# Reading a nanobody interface on a Rieske domain

The target is a Rieske domain-containing protein from Deinococcus, and the binder is a 119-residue nanobody.

Target sequence: MNETNTNRRHFLKLTAATGAAVGLASTVGRAGAQAAASPAKPGDLLIYQDGAKKGQPVKLADLKVGVAVWAAVADPATKQPRDAAKGGVVIVKLASGKVKASSKPNALGDVVAYSALCTHQGCPTKEIGSLGQGKGNIICTCHGSIFDPGDNAKVLGGPAPRRLAALPLKKDDSGQLVAKAAFTGKVGS

Starting nanobody: QVQLVESGGGLVQAGGSLRLSCAASGIISSINNMGWYRQAPGKERELVAGIILKGGSTYYADSVKGRFTISRDNAKNTVYLQMNSLKPEDTAVYYCAALIMGPGVKFYWGQGTQVTVSS

Computed backbone of the complex, before any changes:
Amino acid sequence: MNETNTNRRHFLKLTAATGAAVGLASTVGRAGAQAAASPAKPGDLLIYQDGAKKGQPVKLADLKVGVAVWAAVADPATKQPRDAAKGGVVIVKLASGKVKASSKPNALGDVVAYSALCTHQGCPTKEIGSLGQGKGNIICTCHGSIFDPGDNAKVLGGPAPRRLAALPLKKDDSGQLVAKAAFTGKVGS
Amino acid sequence: QVQLVESGGGLVQAGGSLRLSCAASGIISSINNMGWYRQAPGKERELVAGIILKGGSTYYADSVKGRFTISRDNAKNTVYLQMNSLKPEDTAVYYCAALIMGPGVKFYWGQGTQVTVSS
């Protein structure tokens, strides 16, 4: 390394950053810690991932009971998804009175949102079922896991070992849905 | 469309074993999972064990893991639940279930078989 290079102050800051990447190989002390780069931050926008409104912010007033919305969790300044590789969220508006006590801390009125990655093997959980035990519940189409959106996405059946992580919701001054906090637990398998 | 017939229930002392069987008939080619659920008086029906027919992966409720084993006979469309080290808390009606993932998710249920574990 050439000692005469004049960028050493900035280089030291950059080497500290690269040294942090090497230090991530250490497995010590990660107990209880969640993912270092949180996939959601307070104020993050929820943005449609499909349908006619793809790319638009999800507004509370546009939600219909029983019609799931698949949305990305996005930086409000850039509108870029923070967790596109993590599948986003499924947003569900429930009928009046269907949000149970376990879900109320994370709900905005009758509206809840959960990770769209199944806890079994990470398949999409972006749909509400229409028949049988799946009716009114979040379903995984890979192996048939069923999650109760009114009861904090607890598992009702199938091979999933855990509930879906909730995304706590609030709305902004324009009526857009935003994250109130990070996901309430481990996202995905 | 799918009929499920359970057998093998009964009365057994704590620490004992039972083996439940469930035979599926009818339109069985679309069944994705088969498994066992149970319902004690005054409680909701709960998962006991299941098997994903494609690939044979199994899953269990925490309360029975290590004591119960689900298996199947592919040729006969029959699943079995071997229940070992039975406890009074295992007393319930045990239902066979078949899960079909058509335009939604639908369970088909058997009539149930009583398991009673005396202390």

The site combines target strand residues Ile139, Cys140, Gly144 and Ile146 with nearby loops, notably Ser130 to Gly134, Thr141 to His143 and Leu156 to Pro161. Numbering runs sequentially along each chain, without an antibody scheme.

All structures and binding outcomes here are computed, and none has been measured. Each design is compared with its parent, the best design up to that point. Mutations are always in the nanobody.

## 1. M101F

Met101, in CDR3, lies against the target stretch from Thr141 to Gly144. Does M101F bring about stronger predicted binding than the parent's?

No, predicted binding weakens, and the model finds no reliable pose. A rigid ring may fit this version of the interface less easily than flexible methionine.

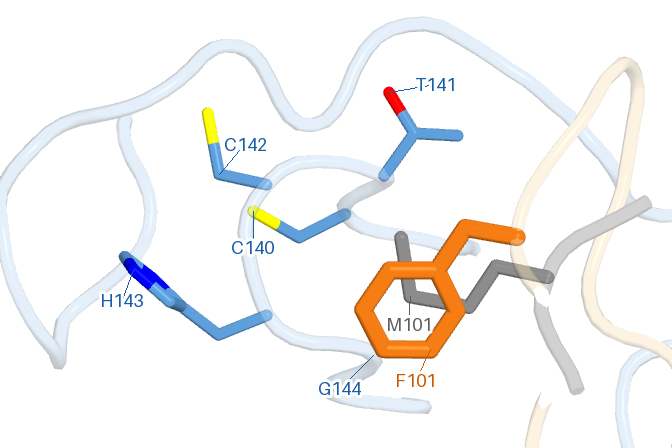
M101F beside target residues Cys140 to Gly144, with the old side chain gray, the new one orange and the target blue. Dashes in these pictures mark polar contacts in a single prediction; the text counts only contacts that most of the models share.

## 2. I52F

Ile52, in CDR2, rests on the target's His143 and Pro159. If I52F were made, would predicted binding suffer?

Yes, it would. The complex cannot be modelled with confidence, so the cause is uncertain, though the extra bulk may be hard to accommodate in this parent.

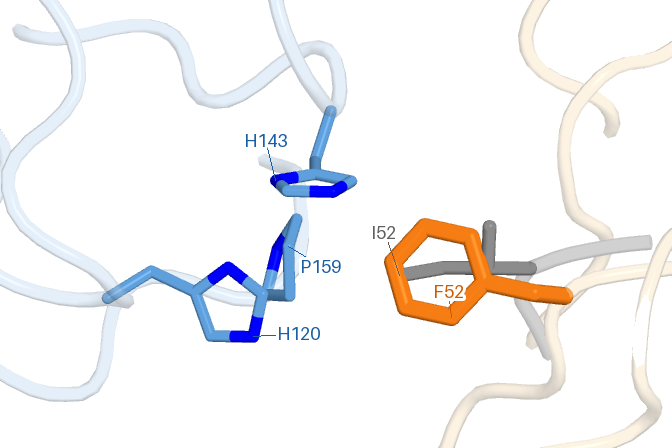
I52F with target residues His120, His143 and Pro159.

## 3. Y59H

Tyr59, also in CDR2, covers the target's Gly158 and Pro159. Following Y59H, how does the binder compare with the parent?

It is predicted to bind comparably, and the starting design stays the parent. The pose changes, with His59 meeting the target's Pro124, so the tie does not show that histidine can do tyrosine's job.

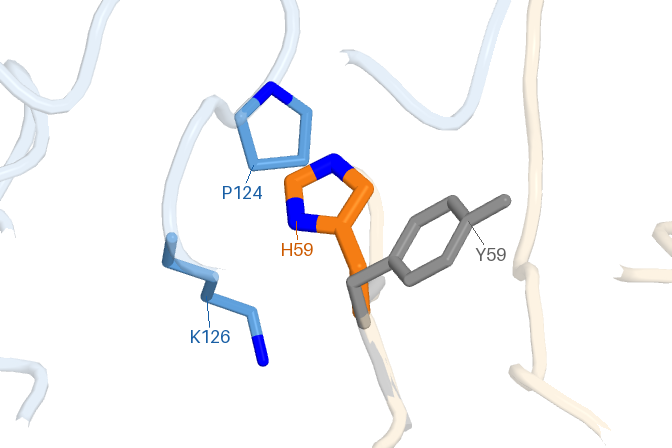
Y59H near target residues Pro124 and Lys126, with the old binder laid onto the new pose.

## 4. M101R

M101R puts a positive charge where methionine touches the target's Thr141 to Gly144. Is this variant expected to hold onto the target as well as before?

No, it is predicted to hold on less well, and its placement is uncertain. This stretch offers no acidic side chain, so covering arginine's charge is probably costly.

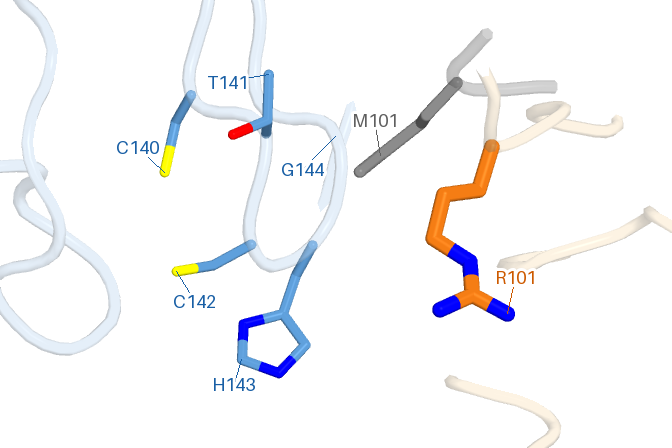
M101R with target residues Cys140 to Gly144.

## 5. I52F/V105Y/K106Y

Ile52 touches the target's His143 and Pro159. In CDR3, Val105 forms backbone hydrogen bonds with Gln133 and Gly134 and contacts Ile139 and Ile146, while Lys106 grazes Gly132 and Gln133. Is I52F/V105Y/K106Y a predicted gain-of-affinity change?

Yes, predicted affinity improves, and this becomes the parent. Phe52 adds the target's His120 to its contacts, Tyr105 adds Gly144 while keeping the backbone bonds, and Tyr106 settles on Gly132.

Elsewhere, the nanobody's Glu44 gains a salt bridge to the target's Arg163, and its Phe107 gains a hydrogen bond to Gln133 and contact with Gly158. Its Asn33 loses a hydrogen bond to the His143 backbone, Tyr59 leaves Gly158, and Met101 leaves Cys142. Broader aromatic coverage may explain the gain, but no single mutation can be credited, and I52F alone was unfavorable.

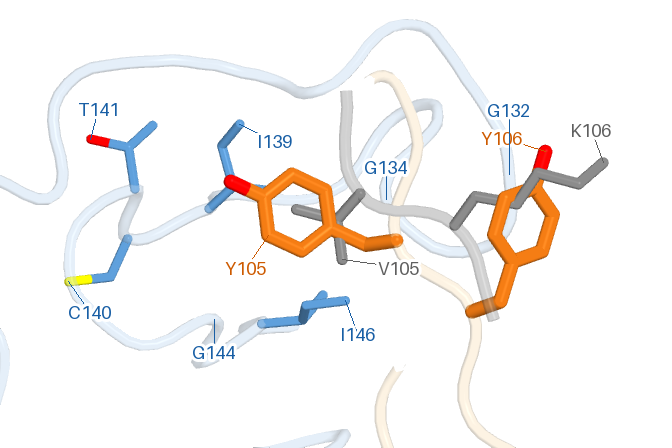
V105Y/K106Y with target residues including Gly132, Gly134, Ile139, Gly144 and Ile146.

## 6. M101F

In this parent, Met101 touches the target's His143 and Gly144. Does M101F bring about stronger predicted binding here?

Yes, stronger binding is predicted, and the mutation is kept. Phe101 covers Cys142 as well, and the nanobody's Tyr105 trades its backbone bond with Gly134 for one with Leu131. The same mutation hurt in design 1, suggesting that the intervening changes position the loop to suit a ring.

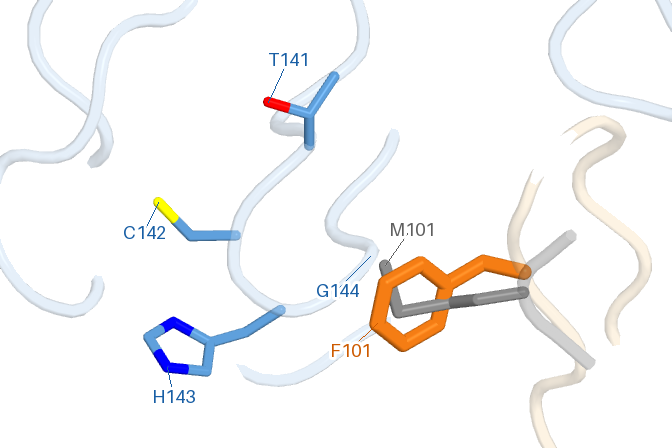
M101F with target residues Thr141 to Gly144.

## 7. Y105S

Tyr105 pairs its backbone with the target's Leu131 and Gln133, lies against Gly134, Ile139, Gly144 and Ile146, and hydrogen-bonds to the Cys140 backbone. If Y105S were made, would predicted binding suffer?

Yes, severely. Ser105 keeps the backbone pairing and extends it to Gly134, but packs only against Ile146, which the nanobody's Phe107 no longer touches. Backbone bonds apparently cannot make up for the lost ring and the bond to Cys140.

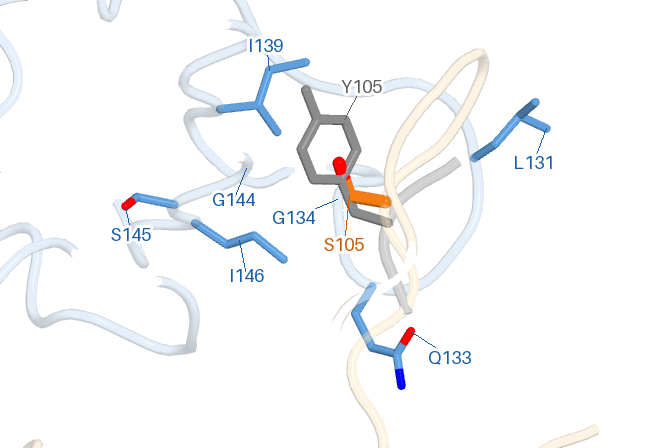
Y105S with target residues including Leu131, Gln133, Ile139 and Ile146.

## 8. L99M/F101L/P103E/Y106F

In CDR3, Leu99 touches the target's Gly144, Phe101 covers Cys142 to Gly144, Pro103 meets Leu131, and Tyr106 rests on Gly132. Following L99M/F101L/P103E/Y106F, how does the binder compare with the parent?

It is predicted to bind far worse, with no dependable pose. Losing the ring at 101 or placing a charge beside nonpolar Leu131 could contribute, but the four effects cannot be separated.

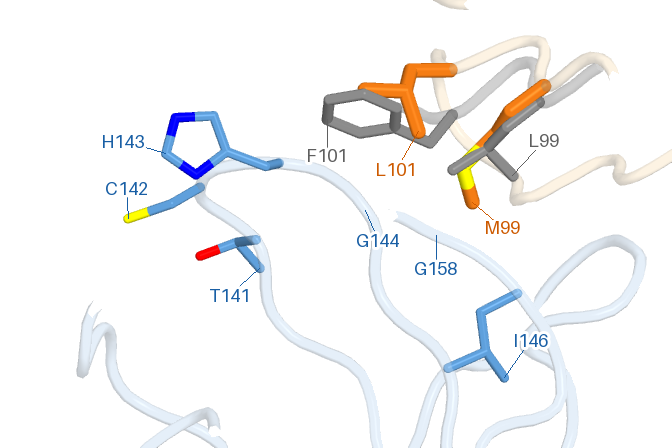
L99M/F101L with target residues Thr141 to Gly144, Ile146 and Gly158.

## 9. Y105G

Y105G removes the side chain that spans the target's Gly134, Ile139, Gly144 and Ile146 and bonds to Cys140. Is the variant expected to hold on as well as before?

No, its predicted hold is much weaker, and no convincing complex emerges. Glycine probably leaves this patch uncovered and may loosen the backbone that pairs with the target.

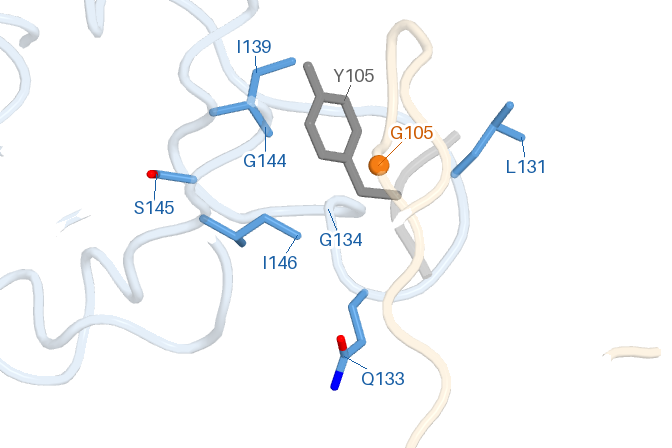
Y105G with target residues including Gly134, Ile139, Gly144 and Ile146.

## 10. F107D

Phe107, in CDR3, contacts the target's Gln133, Ile146 and Leu156, with a backbone hydrogen bond to Gln133. Is F107D a predicted gain-of-affinity substitution?

No, it sharply reduces predicted affinity, and the model cannot place the binder reliably. A short, charged aspartate is likely a poor partner for nonpolar Ile146 and Leu156.

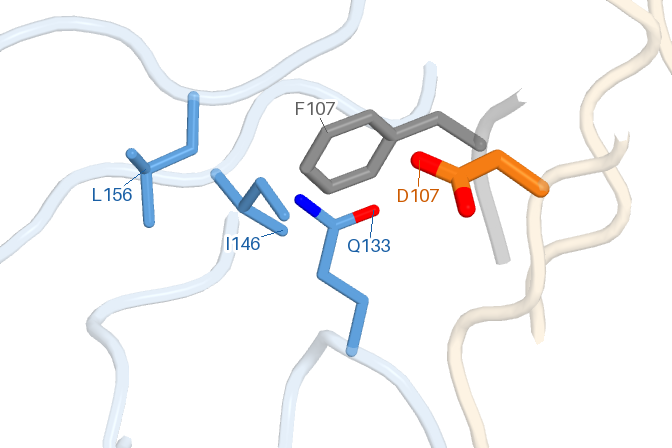
F107D with target residues Gln133, Ile146 and Leu156.

## 11. Y106H

Tyr106 lies on the target's Gly132. Does Y106H bring about stronger predicted binding than the parent's?

No, predicted binding weakens greatly and the pose becomes uncertain. Glycine exposes flat backbone that a smaller, more polar ring may cover poorly, though one contact hardly explains so large a loss.

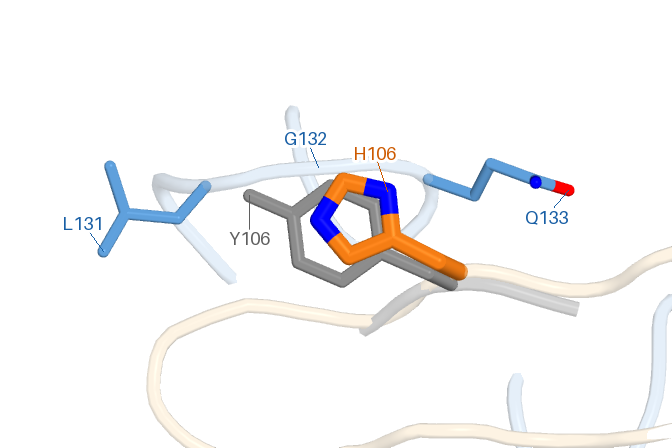
Y106H with target residues Leu131, Gly132 and Gln133.

## 12. P103T/Y105S/Y106W/F107L

Pro103 touches the target's Leu131, Tyr105 spans the patch around Ile139, Tyr106 covers Gly132, and Phe107 meets Gln133, Ile146 and Leu156. If P103T/Y105S/Y106W/F107L were made, would predicted binding suffer?

No, it would actually improve, and all four mutations carry forward. Thr103 stays on Leu131, and Trp106 covers both Leu131 and Gly132. Leu107 keeps its Gln133 and Ile146 interactions but swaps Leu156 for Gly157. Ser105 retains the backbone pairing while packing only on Ile146.

Since Y105S alone was very damaging, the other three mutations presumably compensate, although their individual shares are unknown.

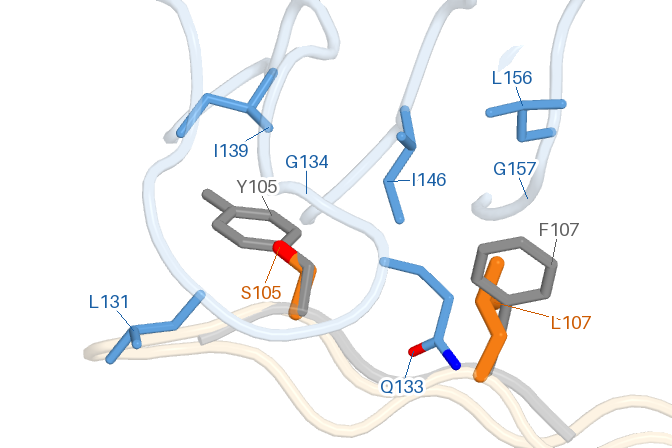
Y105S/F107L with target residues including Gln133, Ile139, Ile146, Leu156 and Gly157.

## 13. L107I

Leu107 contacts the target's Gln133, Ile146 and Gly157 and bonds to Gln133 through its backbone. Following L107I, how does the binder compare with the parent?

It is predicted to bind far worse. Ile107 keeps the hydrogen bond and trades packing on Gln133 for Leu156. The nanobody even gains a contact from Leu47 to Pro159 and a backbone bond from Ser105 to Gly134. These contacts do not explain the drop, though branching next to the backbone may fit awkwardly.

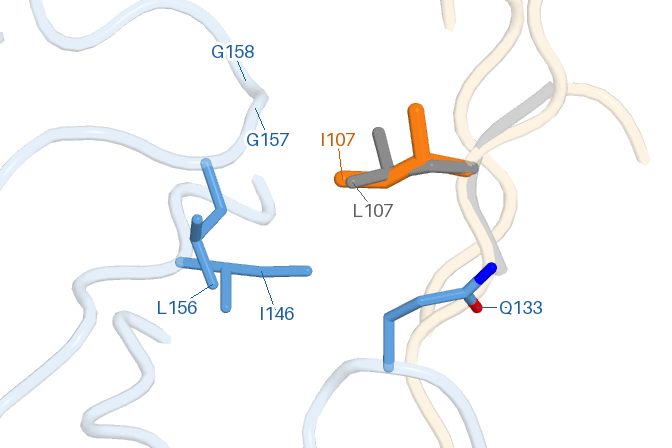
L107I with target residues Gln133, Ile146 and Leu156 to Gly158.

## 14. F52D/Y59D/F101W

Phe52 touches the target's His120, His143 and Pro159, Tyr59 rests on Pro159, and Phe101 covers Cys142 to Gly144. Is the F52D/Y59D/F101W variant expected to hold on as well as before?

No, it is predicted to hold on far less well, without a trustworthy pose. Two carboxylates probably replace the rings around Pro159 poorly, and tryptophan may crowd its site, but no one mutation can be blamed.

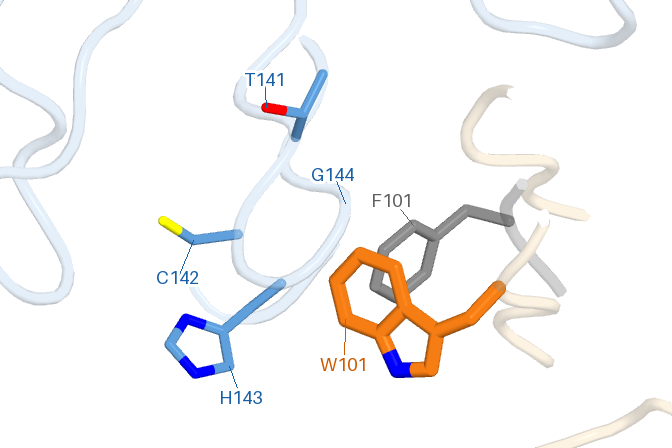
F101W with target residues Thr141 to Gly144.

## 15. S105Y

Ser105 pairs its backbone with the target's Leu131 and Gln133 and touches Ile146. Is S105Y a predicted gain-of-affinity substitution?

Yes, predicted affinity improves, making this the new parent. Tyr105 keeps those interactions and recovers Gly134, Ile139, Gly144 and the hydrogen bond to the Cys140 backbone. Design 12 thus appears to have improved despite its serine, which shows why a favorable combination is worth testing piece by piece.

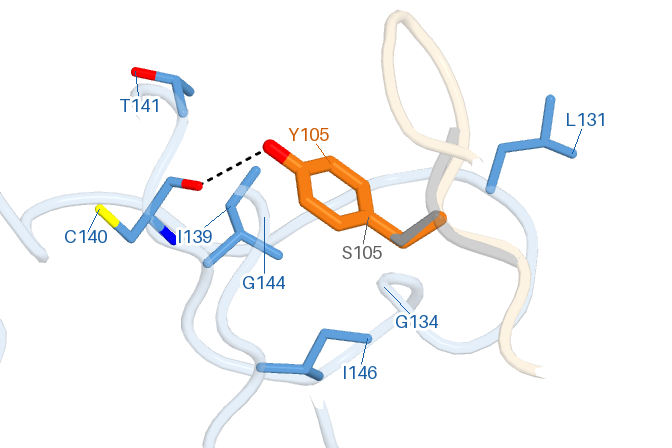
S105Y with target residues including Gly134, Ile139, Cys140, Gly144 and Ile146.

## 16. N33R

Asn33, in CDR1, only brushes the target's His143, Gly158 and Pro159. Does N33R bring about stronger predicted binding than the parent's?

No, predicted binding is much weaker, and no pose is well supported. A lightly touching residue may still have little room around it, and arginine adds both length and charge.

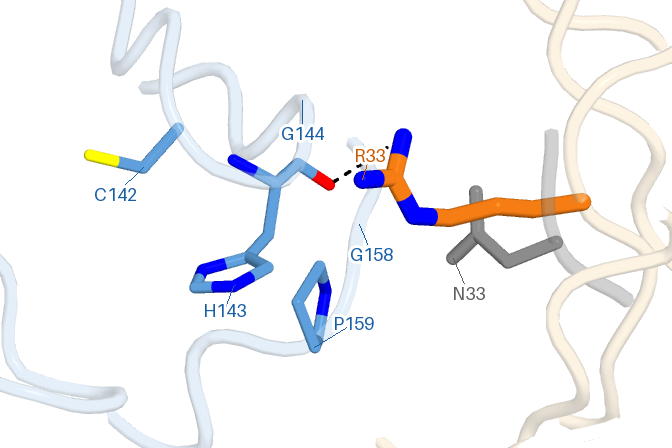
N33R with target residues Cys142 to Gly144, Gly158 and Pro159.

## 17. Y105I

Tyr105 covers the target's Gly134, Ile139, Gly144 and Ile146 and hydrogen-bonds to the backbones of Leu131, Gln133 and Cys140. If Y105I were made, would predicted binding suffer?

Yes, it would, so tyrosine stays. Ile105 still touches Ile139, Gly144 and Ile146, and the nanobody's Phe101 picks up Thr141, but the Gly134 contact and the bonds to Leu131 and Cys140 disappear. Nonpolar bulk seems to supply only part of what tyrosine offers.

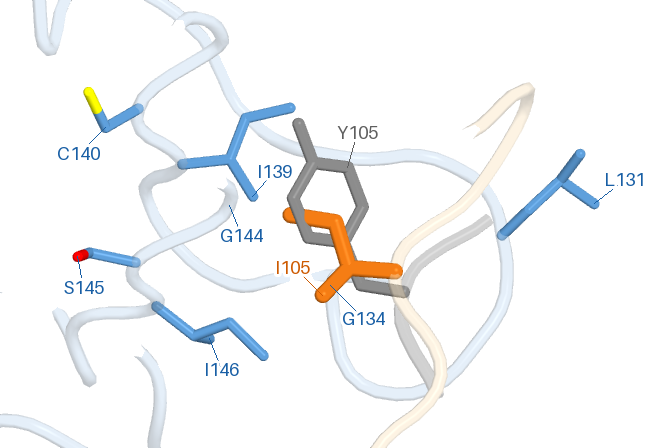
Y105I with target residues including Leu131, Ile139, Cys140, Gly144 and Ile146.

## What the predictions favor

Design 15 is the best overall, with a confidently modelled interface and far stronger predicted binding than the start. It carries I52F/M101F/P103T/V105Y/K106W/F107L.

Final nanobody: QVQLVESGGGLVQAGGSLRLSCAASGIISSINNMGWYRQAPGKERELVAGIFLKGGSTYYADSVKGRFTISRDNAKNTVYLQMNSLKPEDTAVYYCAALIFGTGYWLYWGQGTQVTVSS

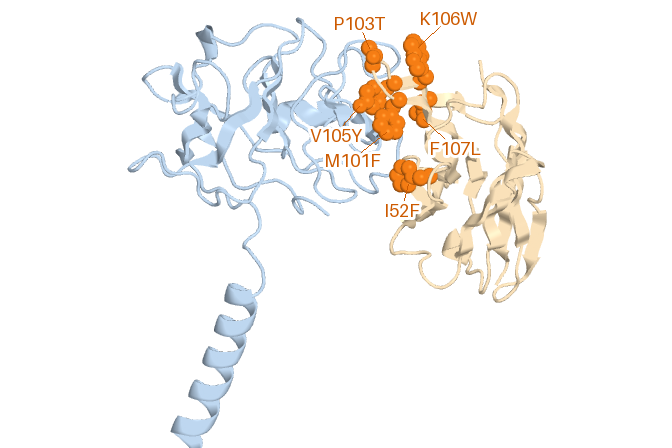
The final complex, with the target pale blue, the binder pale orange and the side chains that differ from the start as orange spheres.

The predictions favor a CDR3 whose backbone bonds to the target's Leu131 and Gln133 while large, uncharged side chains cover the surrounding surface. Tyrosine at nanobody position 105 has the clearest support, combining packing on Ile139, Gly144 and Ile146 with a hydrogen bond to Cys140. Phenylalanine at 101 suits Cys142 to Gly144 once the rest of the interface accommodates it. Position 106 favors a large ring, tyrosine or tryptophan, over Gly132, and 107 takes leucine or phenylalanine. Trp106, Leu107, Thr103 and Phe52 all entered in combinations, so their separate benefits are unproven.

Around this core, the nanobody's Leu99 touches Gly144, and its Phe52 and Tyr59 flank Pro159. The framework also takes part: Tyr37 contacts Gly157 and bonds to the Gly158 backbone, Leu47 lies on Pro159 and Pro161, and Glu44 pairs with Arg163.

The predictions disfavor small residues or isoleucine at 105, histidine at 106, isoleucine at 107, and new charges on the mostly uncharged center of the site, such as arginine at 33 or 101 and aspartate at 107.